Scientist: What is the target?

Colleague: A heme-binding protein from Enterococcus casseliflavus, or possibly one domain of it. The binder is a nanobody.

Scientist: And the site?

Colleague: It spans the target's Gly55–Ser57 loop and nearby Tyr60, strand residues Phe87–Glu91 and Ile99, and a helix carrying Thr114 and Leu117–Gln119 that leads into Met120 and Ile121. All structures and changes in binding here are computed, with none measured.

Scientist: Here is the target sequence: MRLVIAIDQYVKRNYPKPVGIKVVHQGLPIIRFLMAGRKESPWLERKERTVLESGHSSLYVYAQKDRDIQFAKWAQDERYAICGGGFPIIEDRKVTGAICVSGLAHLEDHKVITEVLKQMI

The starting nanobody, our first reference, is: QVQLVESGGGLVQPGGSLRLSCAASGSFSIIYIMGWYRQAPGEQRESVASMSEGGNTYYADSVKGRFTISRDNAKNTVALQMNSLKPEDTAVYYCHALAERGGALIHYWGQGTQVTVSS

Co-folded model of the target and the binder:
């Protein structure tokens, strides 16, 4: 919840375009938030699926797609997103959640998450 | 692999002080959050204090004004100065970190250090 607000404020301050934000964490309600002006799209859920199933950021999956047969197959599968903007959360060697942002260039979607995390509590 | 090693626990009288320390070692891109949780017997683990890489802090209401968290990003250490200790502060204290490693956000935990406040 605080993370979604922090991302919204960061994007408003640093970018001319709105994003969609999705935060999933085991045992907590799902938060799916579209900034004003952001159109509905499947990209948040595609990033979510990618990071939950791989255990890696969607940018990592993008960077490794030519070296991993599974990721190469995902690049041709519309249920997945081989681009930045998603992070899995891991605890006790299990994926317990995801943070996803979509609406900017994919490297900027990724950067929004990492820059906000540097300041968040 | 990231490892968190705590030190500084022990037995102290009410009103006393202790300083907990924790060092992170291993392979990681960045540690976003370092902090302390505690768990008393029969209780759920609760957040005590945390500090972000950027220096923002959190304190539980029960420890505000008595505990001070500090963090050295260059050494990847976090410390908790605990003053005016009370019997209800008795717990195992766990170092916690949220770090980025291998393209994932990973929670890491120390083994815990016992803090006992007893007359």
């Amino acid at each position: 919840m605080r993370l979604v607000i922090a991302i919204d404020q960061y994007v408003k301050r640093n970018y001319p375009k709105p994003v969609g934000i999705k935060v999933v964490h085991q045992g907590l309600p799902i938060i799916r938030f579209l900034m004003a002006g952001r159109k509905e799209s499947p990209w948040l859920e595609r990033k979510e699926r990618t990071v939950l199933e791989s255990g890696h950021s969607s940018l990592y999956v993008y960077a490794q797609k030519d070296r991993d047969i599974q990721f190469a197959k995902w690049a041709q599968d519309e249920r997945y997103a081989i681009c930045g903007g998603g992070f899995p959360i891991i605890e006790d060697r299990k994926v317990t959640g995801a943070i996803c942002v979509s609406g900017l260039a994919h490297l900027e979607d990724h950067k929004v998450i990492t820059e906000v995390l540097k300041q968040m509590i | 692999q990231v490892q968190l090693v705590e030190s500084g626990g022990g037995l102290v009288q009410p009103g006393g002080s202790l300083r907990l320390s924790c060092a992170a070692s291993g392979s990681f891109s960045i540690i976003y959050i370092m902090g302390w949780y505690r768990q008393a017997p029969g209780e759920q683990r609760e957040s005590v204090a945390s500090m972000s890489e950027g220096g923002n802090t959190y304190y539980a209401d029960s420890v505000k004004g008595r505990f001070t968290i500090s963090r050295d990003n260059a050494k990847n250490t976090v410390a908790l100065q605990m003053n005016s200790l009370k019997p209800e502060d008795t717990a195992v204290y766990y170092c916690h970190a949220l770090a980025e490693r291998g393209g994932a956000l990973i929670h890491y935990w120390g083994q815990g250090t016992q803090v006992t406040v007893s007359s």

Numbering is sequential along each chain rather than by an antibody scheme. What does the nanobody mutation G54L do in CDR2?

Colleague: With G54L the modelled interface deteriorates sharply. Gly54 makes a backbone-to-backbone hydrogen bond with the target's Lys118, while the leucine design has no reliable pose. The loop may need a backbone shape that glycine adopts more easily.

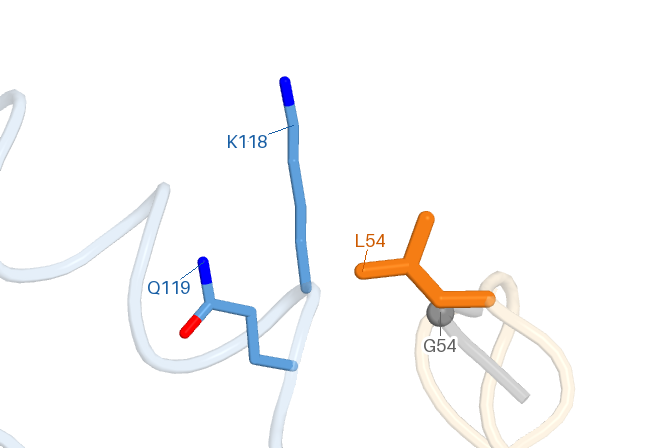
G54L near the target's Lys118 and Gln119, with the old side chain gray, the new one orange and target residues blue. Only one of the repeated predictions is pictured each time, with dashes for its possible hydrogen bonds; the discussion ignores those that don't recur across predictions.

Scientist: What about G103L, in CDR3?

Colleague: The modelled interface deteriorates badly. The backbone of Gly103 hydrogen-bonds to that of the target's Ser57, and with leucine no convincing complex emerges. Such a close approach probably leaves little room for a side chain.

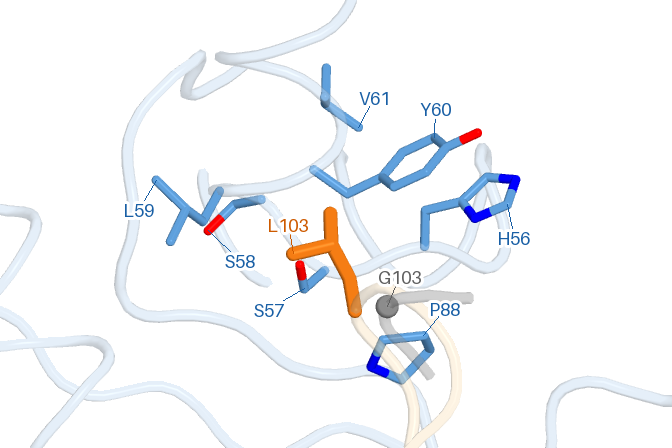
G103L overlaid on the earlier pose, near the target's His56, Ser57, Tyr60 and Pro88.

Scientist: And N56D, in CDR2?

Colleague: N56D brings a large deterioration of the modelled interface. Asn56 hydrogen-bonds to the backbone of the target's Gln119 and rests against Ile121, whereas the aspartate design cannot be placed reliably. Aspartate has a similar shape but lacks the amide donor, and its charge may be repelled by a backbone carbonyl.

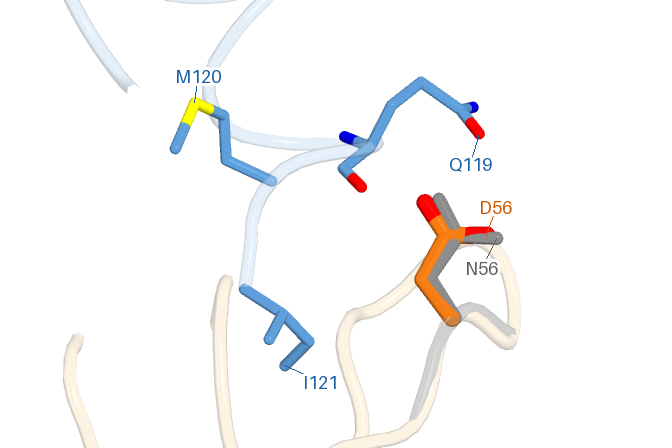
N56D overlaid on the earlier pose, beside the target's Gln119, Met120 and Ile121.

Scientist: How does E53L fare in the same loop?

Colleague: The modelled interface improves, and this design becomes the reference. Glu53 only grazes the target's Lys118, but Leu53 packs against it. Lysine has a long hydrocarbon stem beneath its charge, and covering that stem seems more useful here than offering an opposite charge.

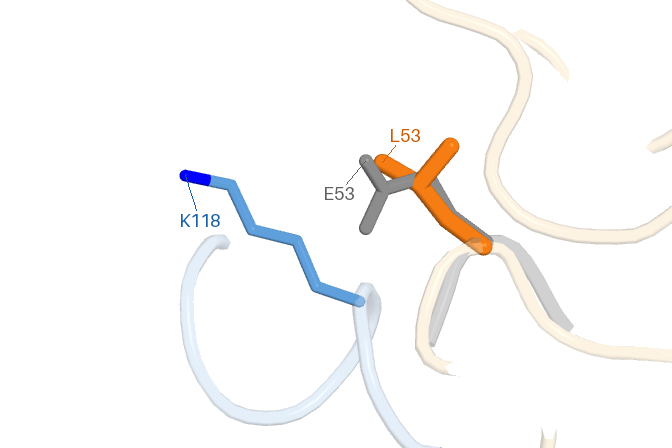
E53L beside the target's Lys118.

Scientist: What happens with Y58R, also in CDR2?

Colleague: There the modelled interface deteriorates greatly. Tyr58 lies against the target's Ile121, and arginine leaves the pose uncertain. A flexible, charged side chain is presumably a poor substitute for a broad ring over a hydrophobic residue.

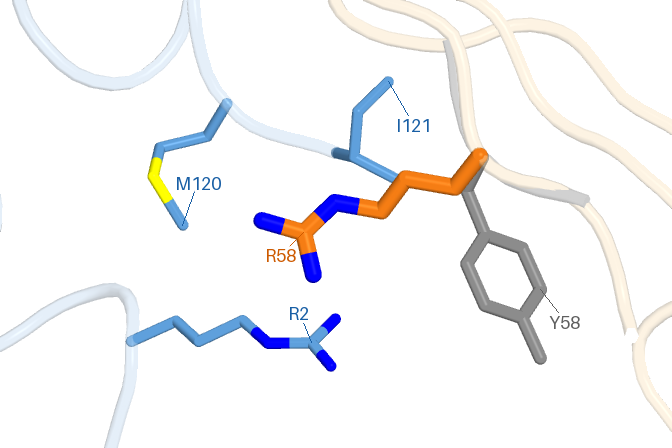
Y58R overlaid on the earlier pose, near the target's Arg2, Met120 and Ile121.

Scientist: And I106Y, in CDR3?

Colleague: The modelled interface deteriorates, so Ile106 stays. Both isoleucine and tyrosine pack against the target's Ile90, so the contacts alone don't explain the loss. The aliphatic side chain may simply fit better.

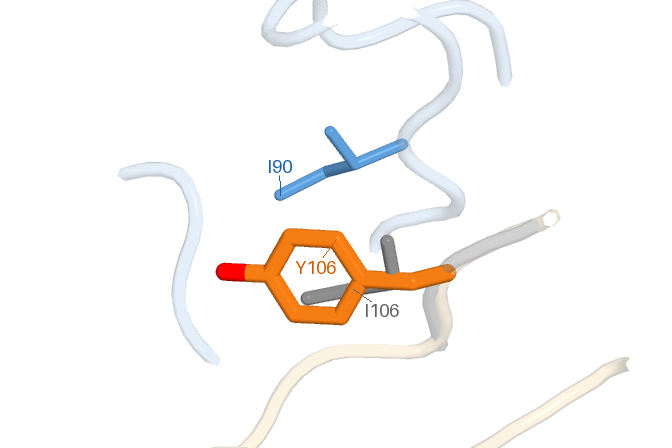
I106Y beside the target's Ile90.

Scientist: What does Y32F do in CDR1?

Colleague: It makes the modelled interface deteriorate severely. Tyr32 sits against Thr114, Leu117 and Lys118 on the target's helix, yet phenylalanine yields no dependable pose. Only the hydroxyl is removed, which suggests that it matters, although no hydrogen bond from it to the target is evident.

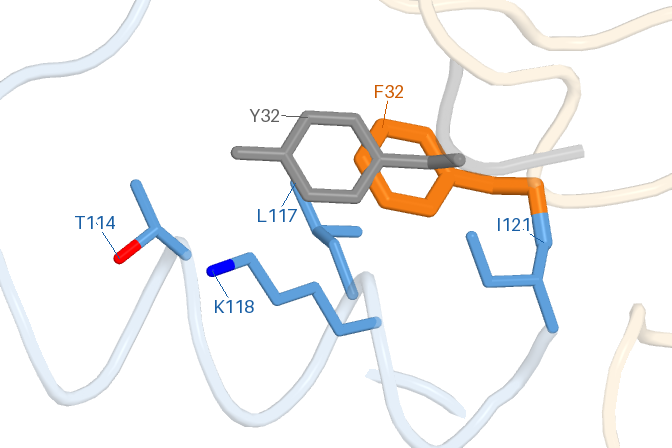
Y32F among the target's Thr114, Leu117, Lys118 and Ile121.

Scientist: What if G103L is made in the reference carrying Leu53?

Colleague: Once more the modelled interface deteriorates steeply. Gly103 pairs its backbone with the target's Ser57, and leucine again gives no trustworthy pose. The gain in CDR2 evidently cannot offset this mutation.

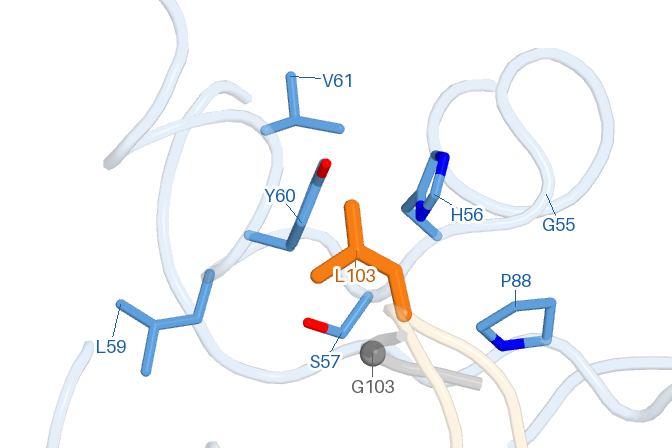
G103L overlaid on the earlier pose, near the target's Gly55, His56, Ser57 and Tyr60.

Scientist: And serine there, G103S?

Colleague: G103S also causes a major deterioration of the modelled interface. The pose that holds Gly103 against the target's Ser57 is no longer predicted with confidence. Serine is small, so either the space is very tight or the turn depends on glycine's backbone freedom.

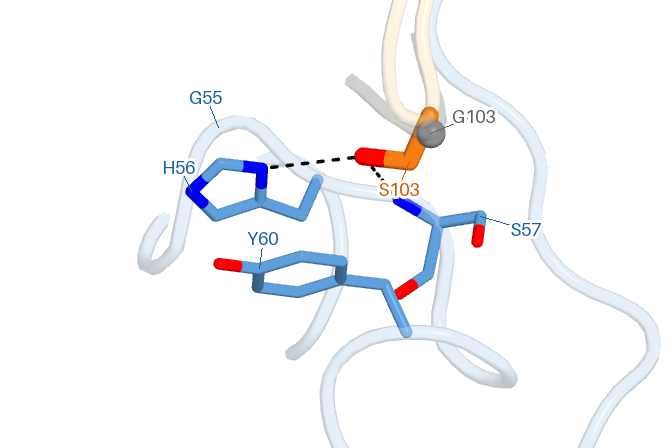
G103S near the target's Gly55, His56, Ser57 and Tyr60.

Scientist: What about L98F, near the start of CDR3?

Colleague: With L98F the modelled interface improves, making Leu53 with Phe98 the reference. Leu98 has no consistent contact with the target, while Phe98 just reaches its Ile89 and Leu117. The larger ring may fill space beside this hydrophobic patch or steady CDR3, though such light contacts leave the reason uncertain.

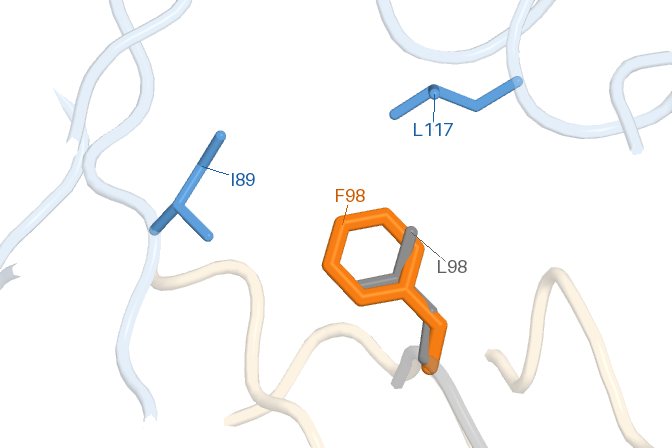
L98F near the target's Ile89 and Leu117.

Scientist: How does L53R do in CDR2?

Colleague: The modelled interface deteriorates dramatically. Leu53 packs against the target's Lys118, and the arginine design finds no secure pose. Since glutamate is tolerated here and leucine preferred, repulsion between two positive charges is a plausible cause.

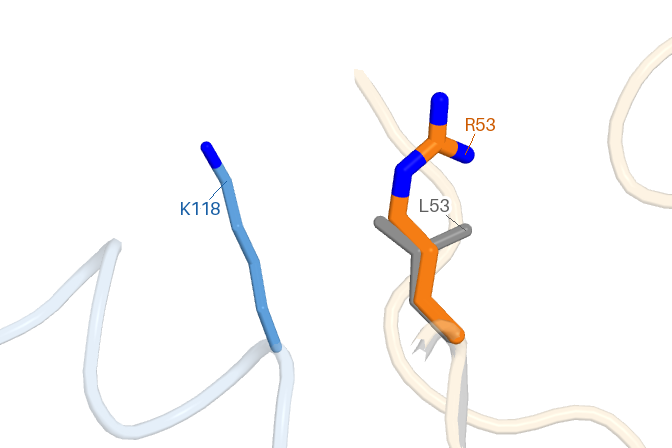
L53R overlaid on the earlier pose, beside the target's Lys118.

Scientist: And S50Q, at the start of that loop?

Colleague: The modelled interface is essentially unchanged, and the reference keeps Ser50. Serine only brushes the target's Ile121, whereas the longer glutamine packs against it. That added contact brings no predicted benefit, perhaps because covering a polar amide has its own cost.

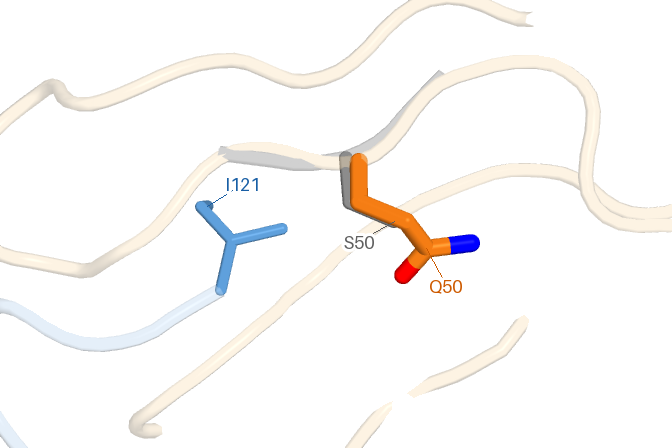
S50Q beside the target's Ile121.

Scientist: What does A104V do in CDR3?

Colleague: A104V makes the modelled interface deteriorate heavily. Ala104 nestles against the target's Pro88 and Ile90, and with valine the pose becomes unreliable. The surroundings are hydrophobic, but they may have room for no more than alanine's methyl group.

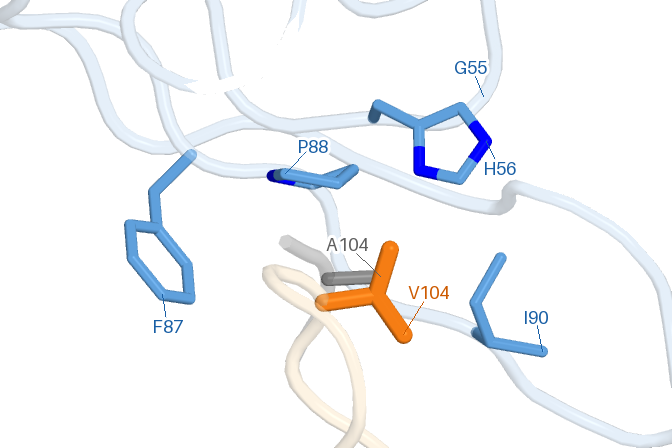
A104V near the target's His56, Phe87, Pro88 and Ile90.

Scientist: What about Y58N, in CDR2?

Colleague: The deterioration of the modelled interface is large. Tyr58 covers the target's Ile121, and asparagine, like arginine, gives no credible pose. One replacement is short and neutral, the other long and charged, so the missing aromatic ring is the likeliest shared cause.

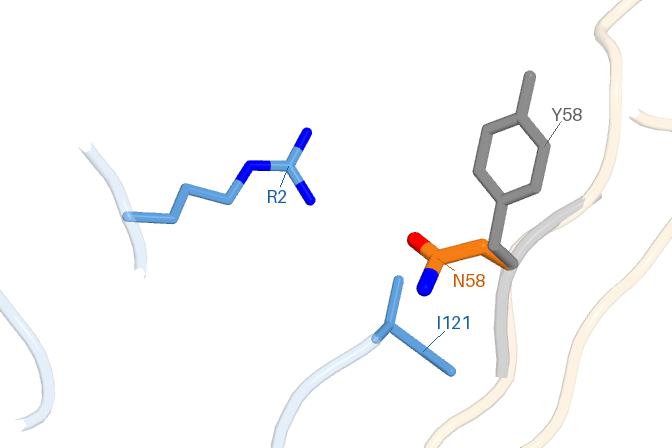
Y58N overlaid on the earlier pose, near the target's Arg2 and Ile121.

Scientist: And Y32N, in CDR1?

Colleague: Here the modelled interface deteriorates drastically. Tyr32 spans the target's Thr114, Leu117 and Lys118, while the asparagine design has no well-defined placement. Neither a plain ring nor a small polar group substitutes, so the position appears to need tyrosine's ring and hydroxyl together.

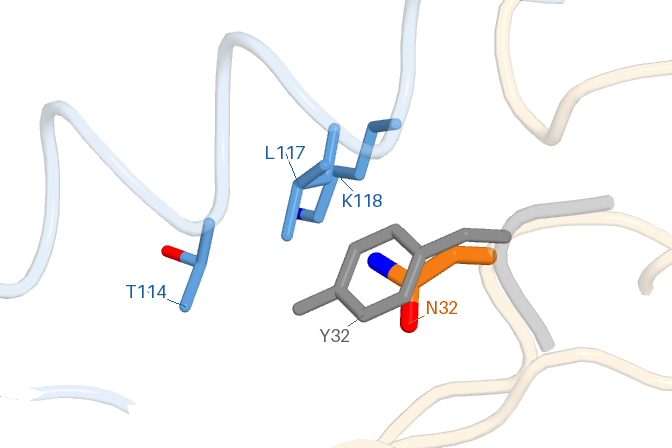
Y32N near the target's Thr114, Leu117 and Lys118.

Scientist: How does A104P fare in CDR3?

Colleague: The modelled interface deteriorates by a wide margin. Alanine's fit against the target's Pro88 and Ile90 gives way to an uncertain pose. Like valine, proline adds bulk, and it also constrains the backbone just before the nanobody's Leu105 pairs with the target's strand. Either effect could be responsible.

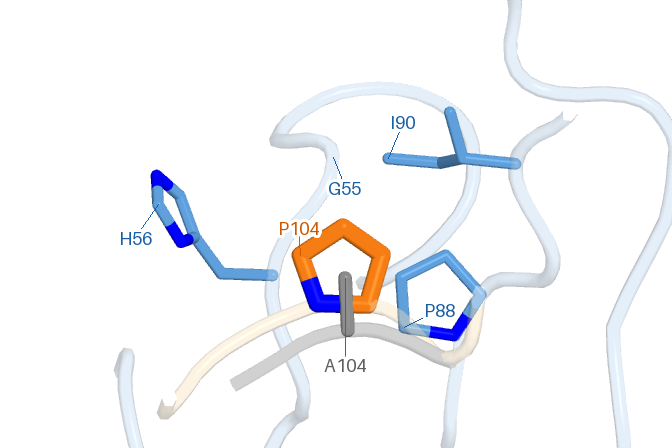
A104P overlaid on the earlier pose, near the target's Gly55, His56, Pro88 and Ile90.

Scientist: And I106T, two residues along?

Colleague: With I106T the modelled interface deteriorates severely. Ile106 packs against the target's Ile90, but threonine yields no reliable complex. Threonine keeps the branching while being smaller and more polar. As tyrosine retains the contact and loses less, a sizeable nonpolar surface seems important here.

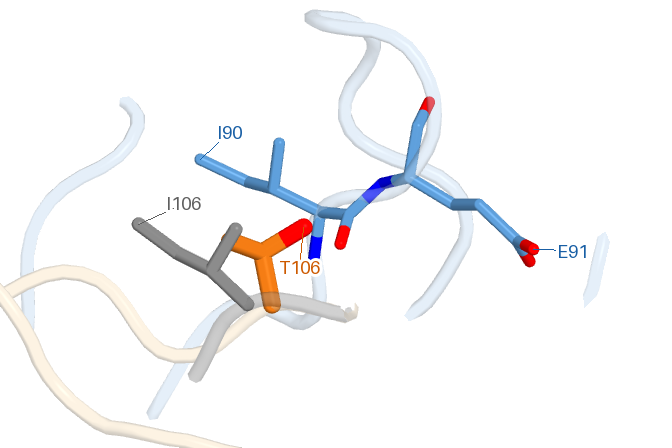
I106T near the target's Ile90 and Glu91.

Scientist: Which design is best overall?

Colleague: The one with E53L+L98F, whose modelled interface is confidently predicted and greatly improved over the start. Its sequence is: QVQLVESGGGLVQPGGSLRLSCAASGSFSIIYIMGWYRQAPGEQRESVASMSLGGNTYYADSVKGRFTISRDNAKNTVALQMNSLKPEDTAVYYCHAFAERGGALIHYWGQGTQVTVSS

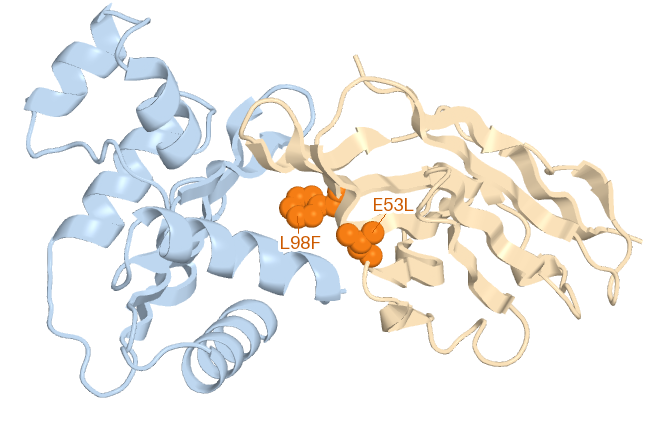
The whole final complex, with the target pale blue, the nanobody pale orange and the side chains that differ from the start as orange spheres.

Scientist: So what does this target want from a binder?

Colleague: The predictions favor a CDR3 that pairs with the target's strand. The nanobody's Leu105 makes backbone hydrogen bonds with Pro88 and Ile90 while packing against Phe87, Ile89 and Leu117. His107 bonds to the backbone of the target's Ile90, and framework Trp109 to its Glu91. These nanobody positions are not varied, so their importance is inferred from contacts. Around them, the preferred nanobody residues are glycine at 103, a small alanine at 104, a hydrophobic isoleucine at 106 and phenylalanine at 98.

At the target's helix and tail, the predictions favor the nanobody's Tyr32 across the helix, Leu53 and Gly54 against Lys118, the Asn56 amide at the backbone of Gln119, and the Tyr58 ring on Ile121. They argue against a side chain at 54 or 103, more bulk at 104, positive charge at 53, negative charge at 56, a small polar residue or tyrosine at 106, and replacing either Tyr32 or Tyr58. Both predicted gains come from placing a hydrophobic side chain where the original residue makes little or no contact.